The target was the FAD assembly factor SdhE from Mannheimia succiniciproducens.

Target sequence: MAEYDKLRLEWDCRRGMLELDKIIMPFYLEQFDNLTETQKATFVRLLACTDLQLFSWLFKRARASDTELQQMVDLILEKQGVVINN

Starting nanobody (numbered sequentially along the chain): QWQLVESGGGLVQAGGSLRLSCTASGFISDDTLFGWYRQTAGNEREWVALIRSNGYTNYADSVKGRFTISRDNAKNTVYLQMNSLKPEDTAVYYCTAFDYDGGRRPREEYWGQGTPVTVSS

Folding the sequences together gives this model.
Amino acid sequence: MAEYDKLRLEWDCRRGMLELDKIIMPFYLEQFDNLTETQKATFVRLLACTDLQLFSWLFKRARASDTELQQMVDLILEKQGVVINN
Amino acid sequence: QWQLVESGGGLVQAGGSLRLSCTASGFISDDTLFGWYRQTAGNEREWVALIRSNGYTNYADSVKGRFTISRDNAKNTVYLQMNSLKPEDTAVYYCTAFDYDGGRRPREEYWGQGTPVTVSS
Repeated sequence: MAEYDKLRLEWDCRRGMLELDKIIMPFYLEQFDNLTETQKATFVRLLACTDLQLFSWLFKRARASDTELQQMVDLILEKQGVVINN
Repeated sequence: QWQLVESGGGLVQAGGSLRLSCTASGFISDDTLFGWYRQTAGNEREWVALIRSNGYTNYADSVKGRFTISRDNAKNTVYLQMNSLKPEDTAVYYCTAFDYDGGRRPREEYWGQGTPVTVSS
């Protein structure tokens, strides 16, 4: 069972792009505690990626080569369904 | 310029209470994240609690329901009220401030010197 530093996580969810802040922070606040341990670890790995990578995956439909990262991107887009459907 | 000074630590019996204080010298932005960590000998620091400027708080599972973080912006002070203390809460407690200015200046982490808390059985 992994122990998570939620202050560090919230800090890492604060990005340099408003578009990222508007999708990543709400997902973290609403969903992180309900994720499986594997999903939590993957989300932490996703936060270590660059803003350009995250923007391309979340907004430009680019795909991550790492399968677990792409699954997490898909989950974020799914839970933010209002953004995806528009 | 930034300094964080913790106080309020000490020796207390299990089931007792302590209130830790952390006073910041210098300017505190509305975006600063304050928190508490603790550390036992030979281990890495463990996150305990956080508080945002809008009053949102979050806690590690091990302290949830027993500890309350709060802040007094007029005094530049963050508090950790620790109730129902257990021997496993024995640690050096560190106050932190993670300062973020909307990207206009470097993101900064500030750490206090630590205040020891001992909970005896």

All structures and binding changes described here were computed, not measured.

## Candidate 1

Applied to the starting nanobody, Y100V+R104T+R107K+E108N was predicted to disfavor binding. The binder's CDR3 residues Tyr100 and Arg107 had rested against target Trp11, with Arg107 also hydrogen-bonding to the target backbone at Trp11 and Arg14. The variant could not be placed reliably, so no single mutation could be blamed.

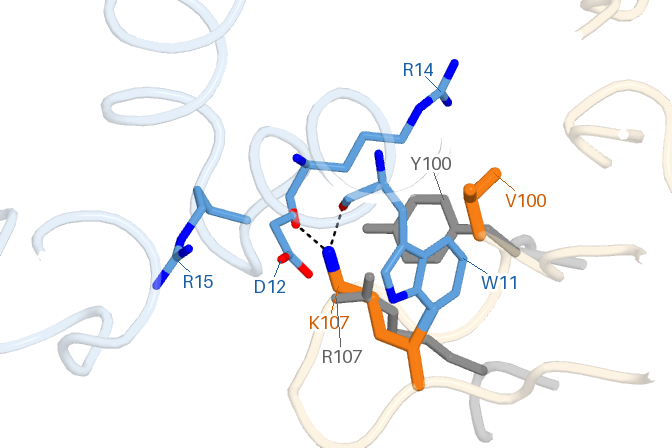
R107K and Y100V near target Trp11 and Arg14, with old side chains gray, new ones orange and target residues blue. Dashes in these pictures mark polar contacts in a single prediction; some don't hold up in repeat predictions, and the text doesn't count them.

## Candidate 2

For F34V+D99I+R107W, modelled binding worsened. Binder Phe34 and Asp99 had only grazed the target. Tryptophan may have been unable to reproduce the hydrogen bonds from binder Arg107 to the target backbone, but the new pose was too uncertain to tell.

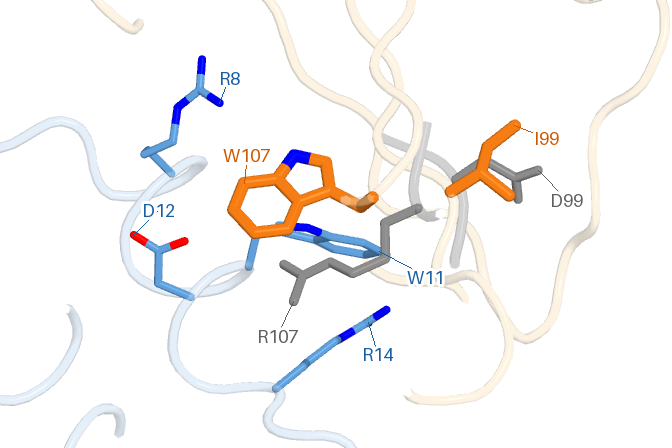
R107W and D99I near target Arg8, Trp11 and Arg14.

## Candidate 3

The F98H+R107K variant's predicted affinity rose above that of the start, making it the running best. In CDR3, His98 kept phenylalanine's packing on target Leu7 and Trp11 but not Arg8, while Lys107 stayed against Trp11 without arginine's hydrogen bonds. Binder Tyr100 gained packing on target Arg14 and a hydrogen bond to target Asp21, suggesting that the loop as a whole sat better.

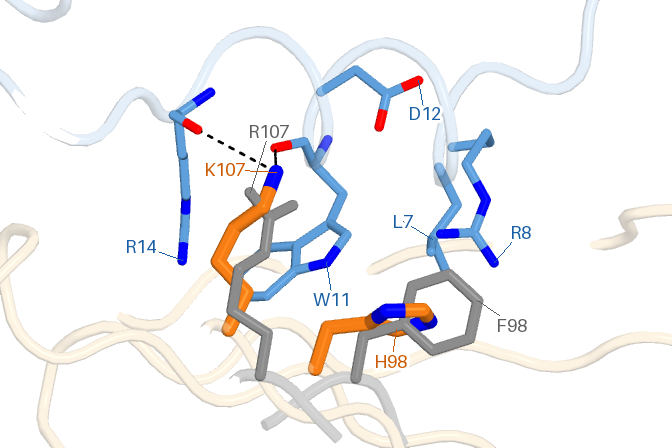
F98H and R107K near target Leu7, Arg8 and Trp11.

## Candidate 4

Applied to the running best, L33W+Y100M slightly disfavored predicted binding and was dropped. In CDR1, Leu33 had touched target Leu7 and Glu10, whereas the larger tryptophan covered Glu10, Trp11 and Arg14. Binder Met100 packed on target Trp11 and Arg14 but lost tyrosine's hydrogen bonds to Asp21 and the Arg15 backbone. That loss may have outweighed new salt bridges elsewhere.

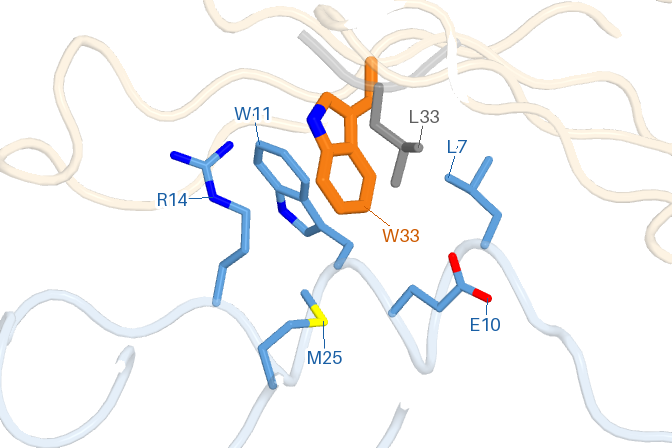
L33W near target Glu10, Trp11 and Arg14.

## Candidate 5

With L33W+D99L+G103V, computed binding worsened. Besides changing binder Leu33, it put hydrophobic side chains at CDR3 positions on the interface's edge, where Gly103 had brushed target Arg15 and Gly16. Losing glycine's flexibility may have hurt, though no dependable pose emerged.

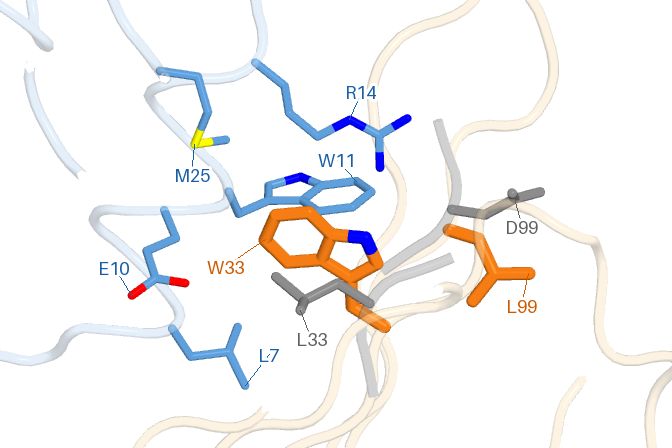
L33W and D99L near target Leu7, Glu10 and Trp11.

## Candidate 6

The L33Q+L50Y+G103I+K107E variant's expected affinity sank far below the running best, and its placement was uncertain. Binder Leu33 and Leu50 had both packed against target Leu7, and binder Lys107 against target Trp11. Disturbing that nonpolar packing and reversing the lysine's charge were both plausible costs.

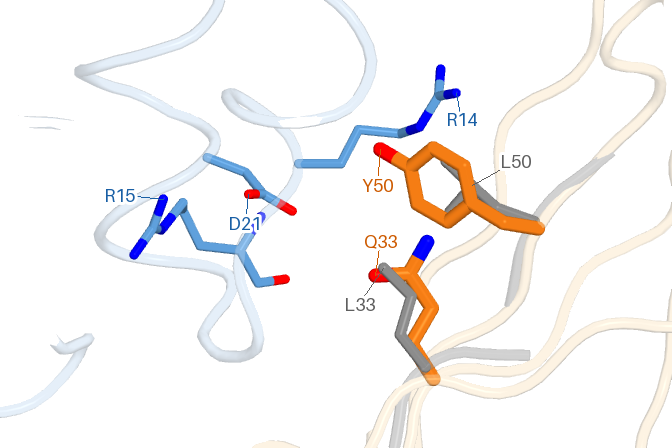
L33Q and L50Y near target Arg14, Arg15 and Asp21, with the old binder laid onto the new pose.

## Candidate 7

Introducing L50R+T96R+K107I+E109Q strongly disfavored binding in the model, leaving no trustworthy pose. The arginines replaced binder residues beside the hydrophobic target Leu7, probably a poor setting for charge. E109Q also removed the binder carboxylate that had paired with target Arg8.

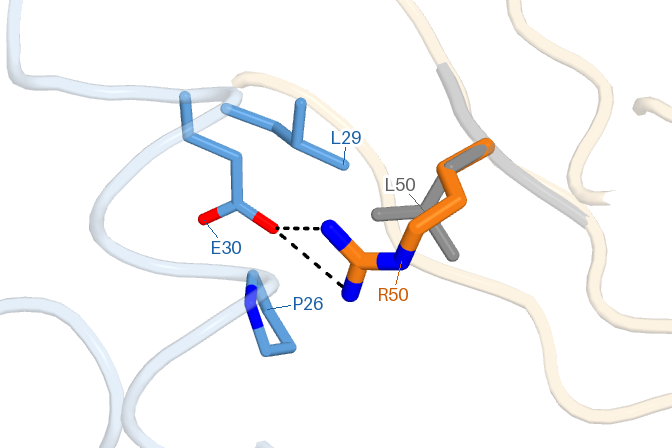
L50R near target Pro26, Leu29 and Glu30, with the old binder overlaid on the new pose.

## Candidate 8

For D31L+D99L+Y100M, predicted binding held, and the running best stayed. Binder position 31 lost its backbone hydrogen bond to target Arg14. Binder Met100 gave up tyrosine's polar contacts but made its own backbone hydrogen bond to that arginine and packed on target Trp11, so gains and losses seemed to cancel.

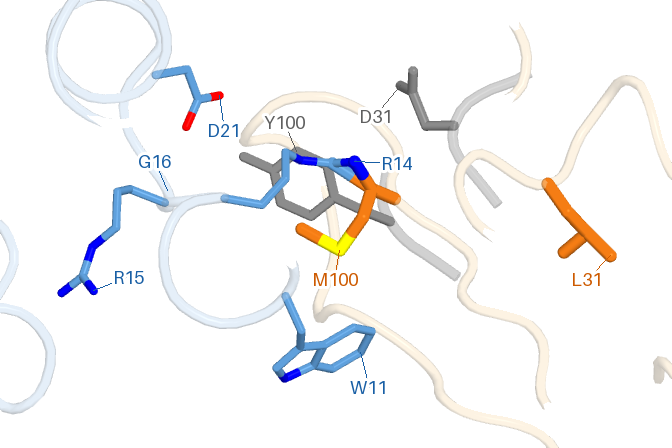
Y100M and D31L near target Trp11, Arg14 and Asp21.

## Candidate 9

The L33W+D99L+Y100M+P106I variant's computed affinity rose above the running best, and all four mutations were carried forward. Binder Trp33 spread over target Glu10, Trp11, Arg14 and Met25. Binder Asp31 formed a salt bridge with target Arg14, and binder Arg105 gained hydrogen bonds to the target backbone at Arg15 and Gly16.

Since L33W+Y100M alone had fared slightly worse, adding D99L+P106I made the difference. Neither new side chain engaged the target appreciably, so the pair may have acted by reshaping CDR3.

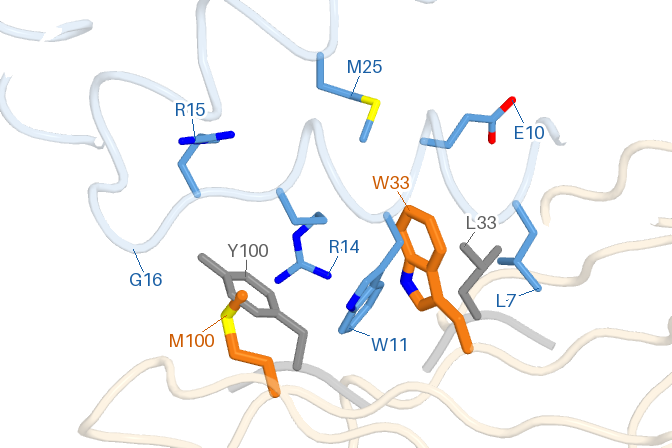
L33W and Y100M near target Glu10, Trp11, Arg14 and Met25.

## Candidate 10

Applied to the running best, D31E+F34M+L99V+M100T was predicted to disfavor binding sharply. Binder Asp31 and Met100 had held target Arg14 through charge and packing, respectively. A longer acid and a short, branched threonine may have fitted it poorly, but there was no reliable structure to confirm this.

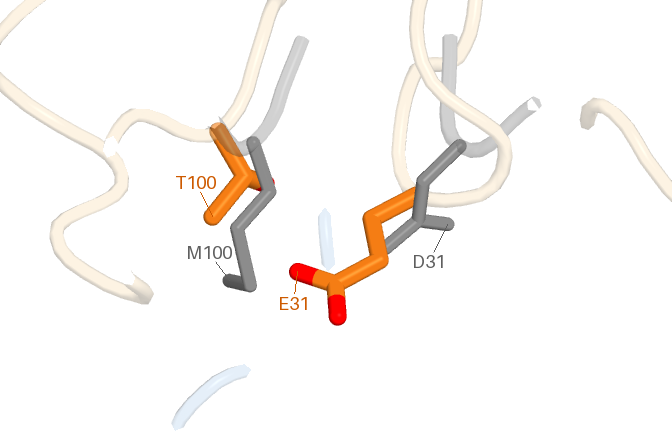
M100T and D31E, with the old binder laid onto the new pose and no target residue close enough to draw.

## Candidate 11

With S29F+Y56S+E108S, modelled binding improved, giving a new running best. Position 29 in CDR1 still made no steady contact, Ser56 in CDR2 lost tyrosine's light touch on target Glu10, and Ser108 in CDR3 merely grazed target Trp11. Some packing on target Lys6 and Leu7 disappeared too, so the contacts did not explain the gain.

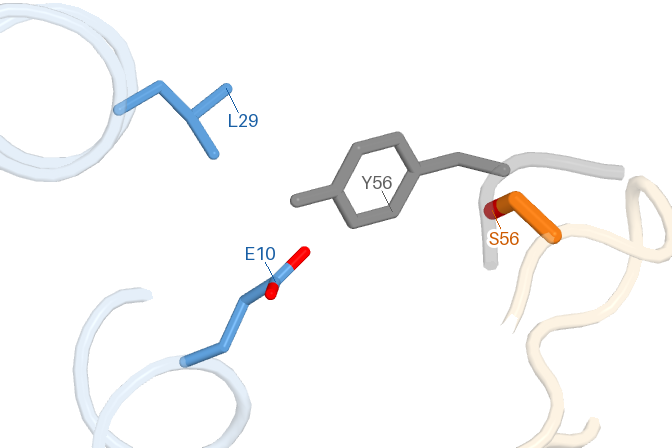
Y56S near target Glu10 and Leu29.

## Candidate 12

The N54D+R104T variant's predicted affinity stayed level with the running best, and it was not kept. Neither binder position, in CDR2 and CDR3 respectively, engaged the target steadily before or after, which probably explained the tolerance for altered charge.

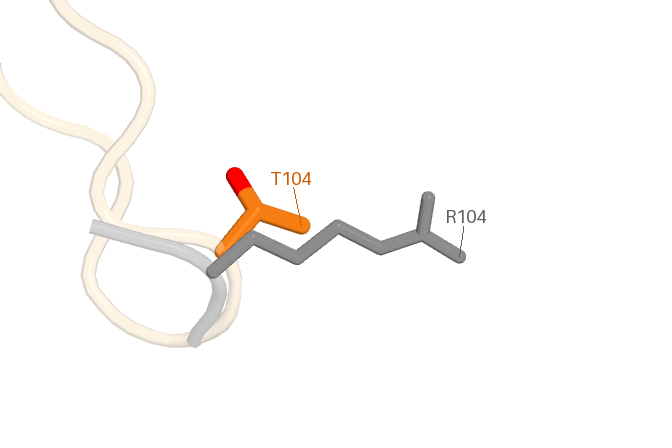
R104T, with no target residue close enough to draw.

## Candidate 13

Applied to the running best, W33F+H98L+L99W was binding-neutral in the model and was not adopted. Binder Phe33 retained packing on target Glu10 and Trp11 and added Leu7, while binder Leu98 covered Leu7 and Trp11 as histidine had. Binder Trp99 remained peripheral. Extra packing may have offset the lost salt bridge between binder Asp31 and target Arg14.

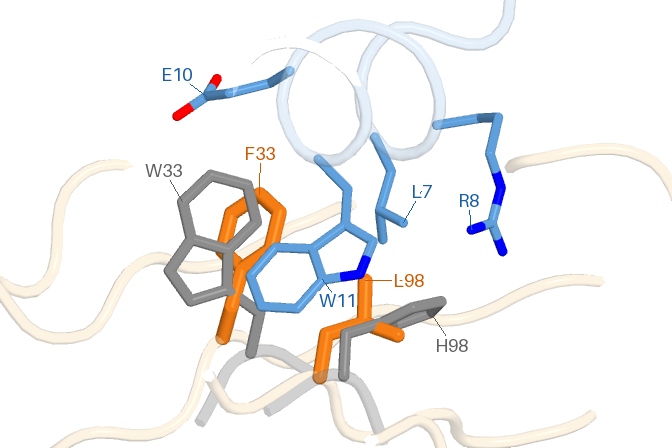
W33F and H98L near target Leu7, Glu10 and Trp11.

## Candidate 14

For R52E+K107D, predicted binding worsened greatly, with no credible pose. Arg52 in CDR2 had formed a salt bridge with target Glu10, which glutamate would be expected to repel. In the running best, binder Lys107 donated hydrogen bonds to the target backbone at Trp11 and Arg14, a role aspartate could not fill. Either reversal could have been responsible.

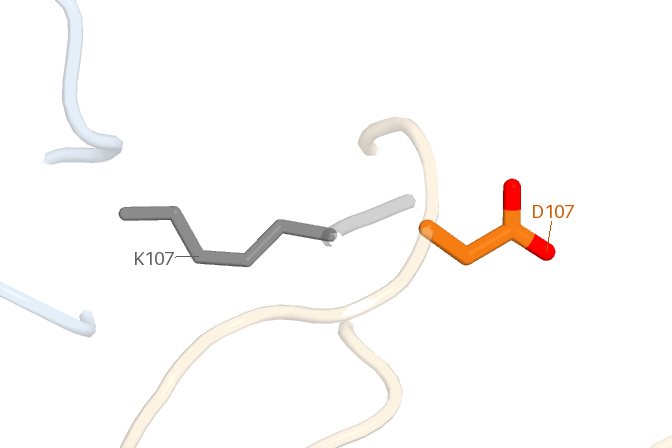
K107D, with the old binder overlaid on the new pose and no target residue near enough to draw.

## Candidate 15

The W33L+H98L+D101N variant's expected affinity stayed about level, leaving the running best unchanged. Binder Leu33 reached only target Glu10, binder Leu98 again preserved histidine's packing, and position 101 made no steady contact. New packing on target Lys6 and Leu7 may have compensated for binder Arg105 losing its polar links to target Arg15 and Asp21.

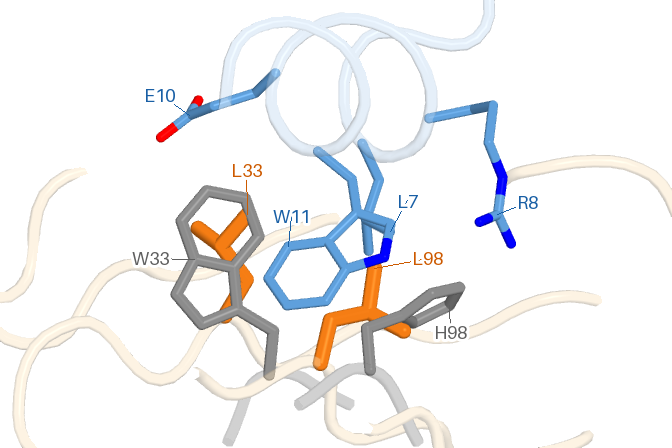
W33L and H98L near target Leu7, Glu10 and Trp11.

## Candidate 16

Introducing M100G+R105V+S108K strongly disfavored computed binding. Binder Arg105 had lain along target Gly16 and Leu18, hydrogen-bonded to the Arg15 backbone and paired with Asp21. Valine lacked that reach and charge, and glycine removed the binder side chain resting on target Arg14. Both were plausible causes, although the new pose was unreliable.

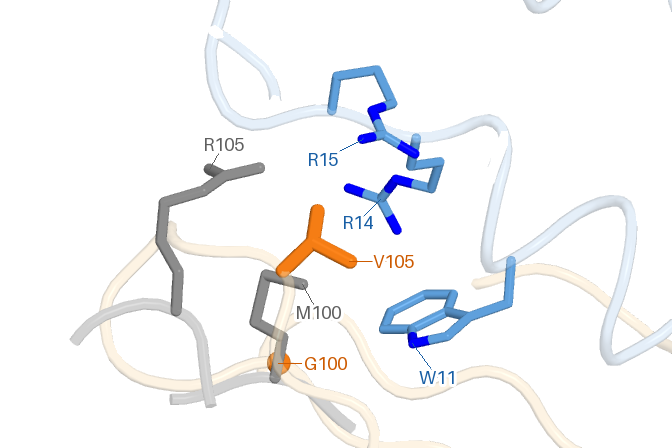
R105V and M100G near target Trp11, Arg14 and Arg15, with the old binder laid onto the new pose.

## Candidate 17

With W33K+L50Y+M100W, predicted binding worsened greatly, and the binder's placement was doubtful. Lysine replaced the aromatic surface against target Glu10 and Trp11, while bulkier rings replaced binder side chains facing target Leu7 and Arg14. Lost packing or crowding could have contributed.

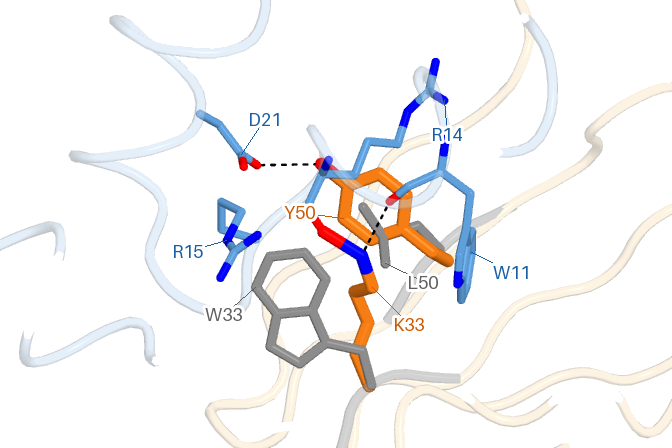
W33K and L50Y near target Trp11, Arg14 and Asp21, with the old binder overlaid on the new pose.

## What the predictions favored

Candidate 11 was the overall best, carrying S29F+L33W+Y56S+F98H+D99L+Y100M+P106I+R107K+E108S. Its predicted binding was far better than the start's, with moderate confidence in the interface.

Final sequence: QWQLVESGGGLVQAGGSLRLSCTASGFIFDDTWFGWYRQTAGNEREWVALIRSNGSTNYADSVKGRFTISRDNAKNTVYLQMNSLKPEDTAVYYCTAHLMDGGRRIKSEYWGQGTPVTVSS

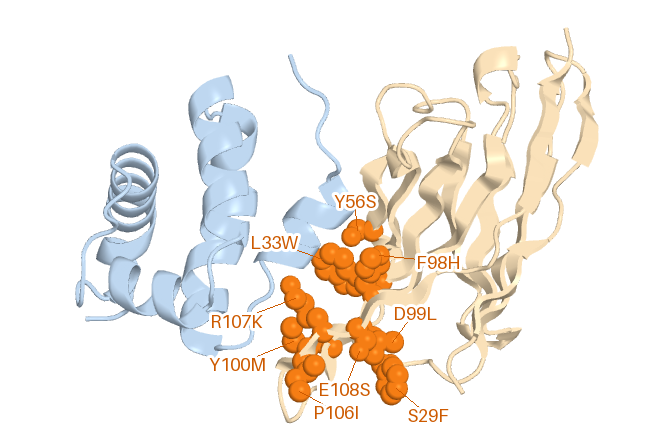
The final complex, with the target pale blue, the binder pale orange and side chains that differ from the start as orange spheres.

The predictions favored a binder that covered target Leu7 and Trp11 with largely nonpolar surface, supplied by framework Trp47 and CDR residues Trp33, Leu50 and His98. In combination with other mutations, phenylalanine or leucine also served at 33, and leucine at 98. Binder Met100 packed on target Arg14, and framework Tyr37 hydrogen-bonded to target Asp5, though neither Tyr37 nor Trp47 was varied.

Around this patch, the favored design matched charges: binder Asp31 with target Arg14, binder Arg52 with target Glu10, binder Arg105 with target Asp21, and binder Glu109 with target Arg8. A long, positive side chain at binder position 107 suited the target backbone at Trp11 and Arg14.

The predictions argued against binders with acids at 52 or 107, tyrosine or arginine at 50, lysine or glutamine at 33, or small side chains at 100 and 105. Each of these appeared only alongside other mutations, so its individual cost remained an inference.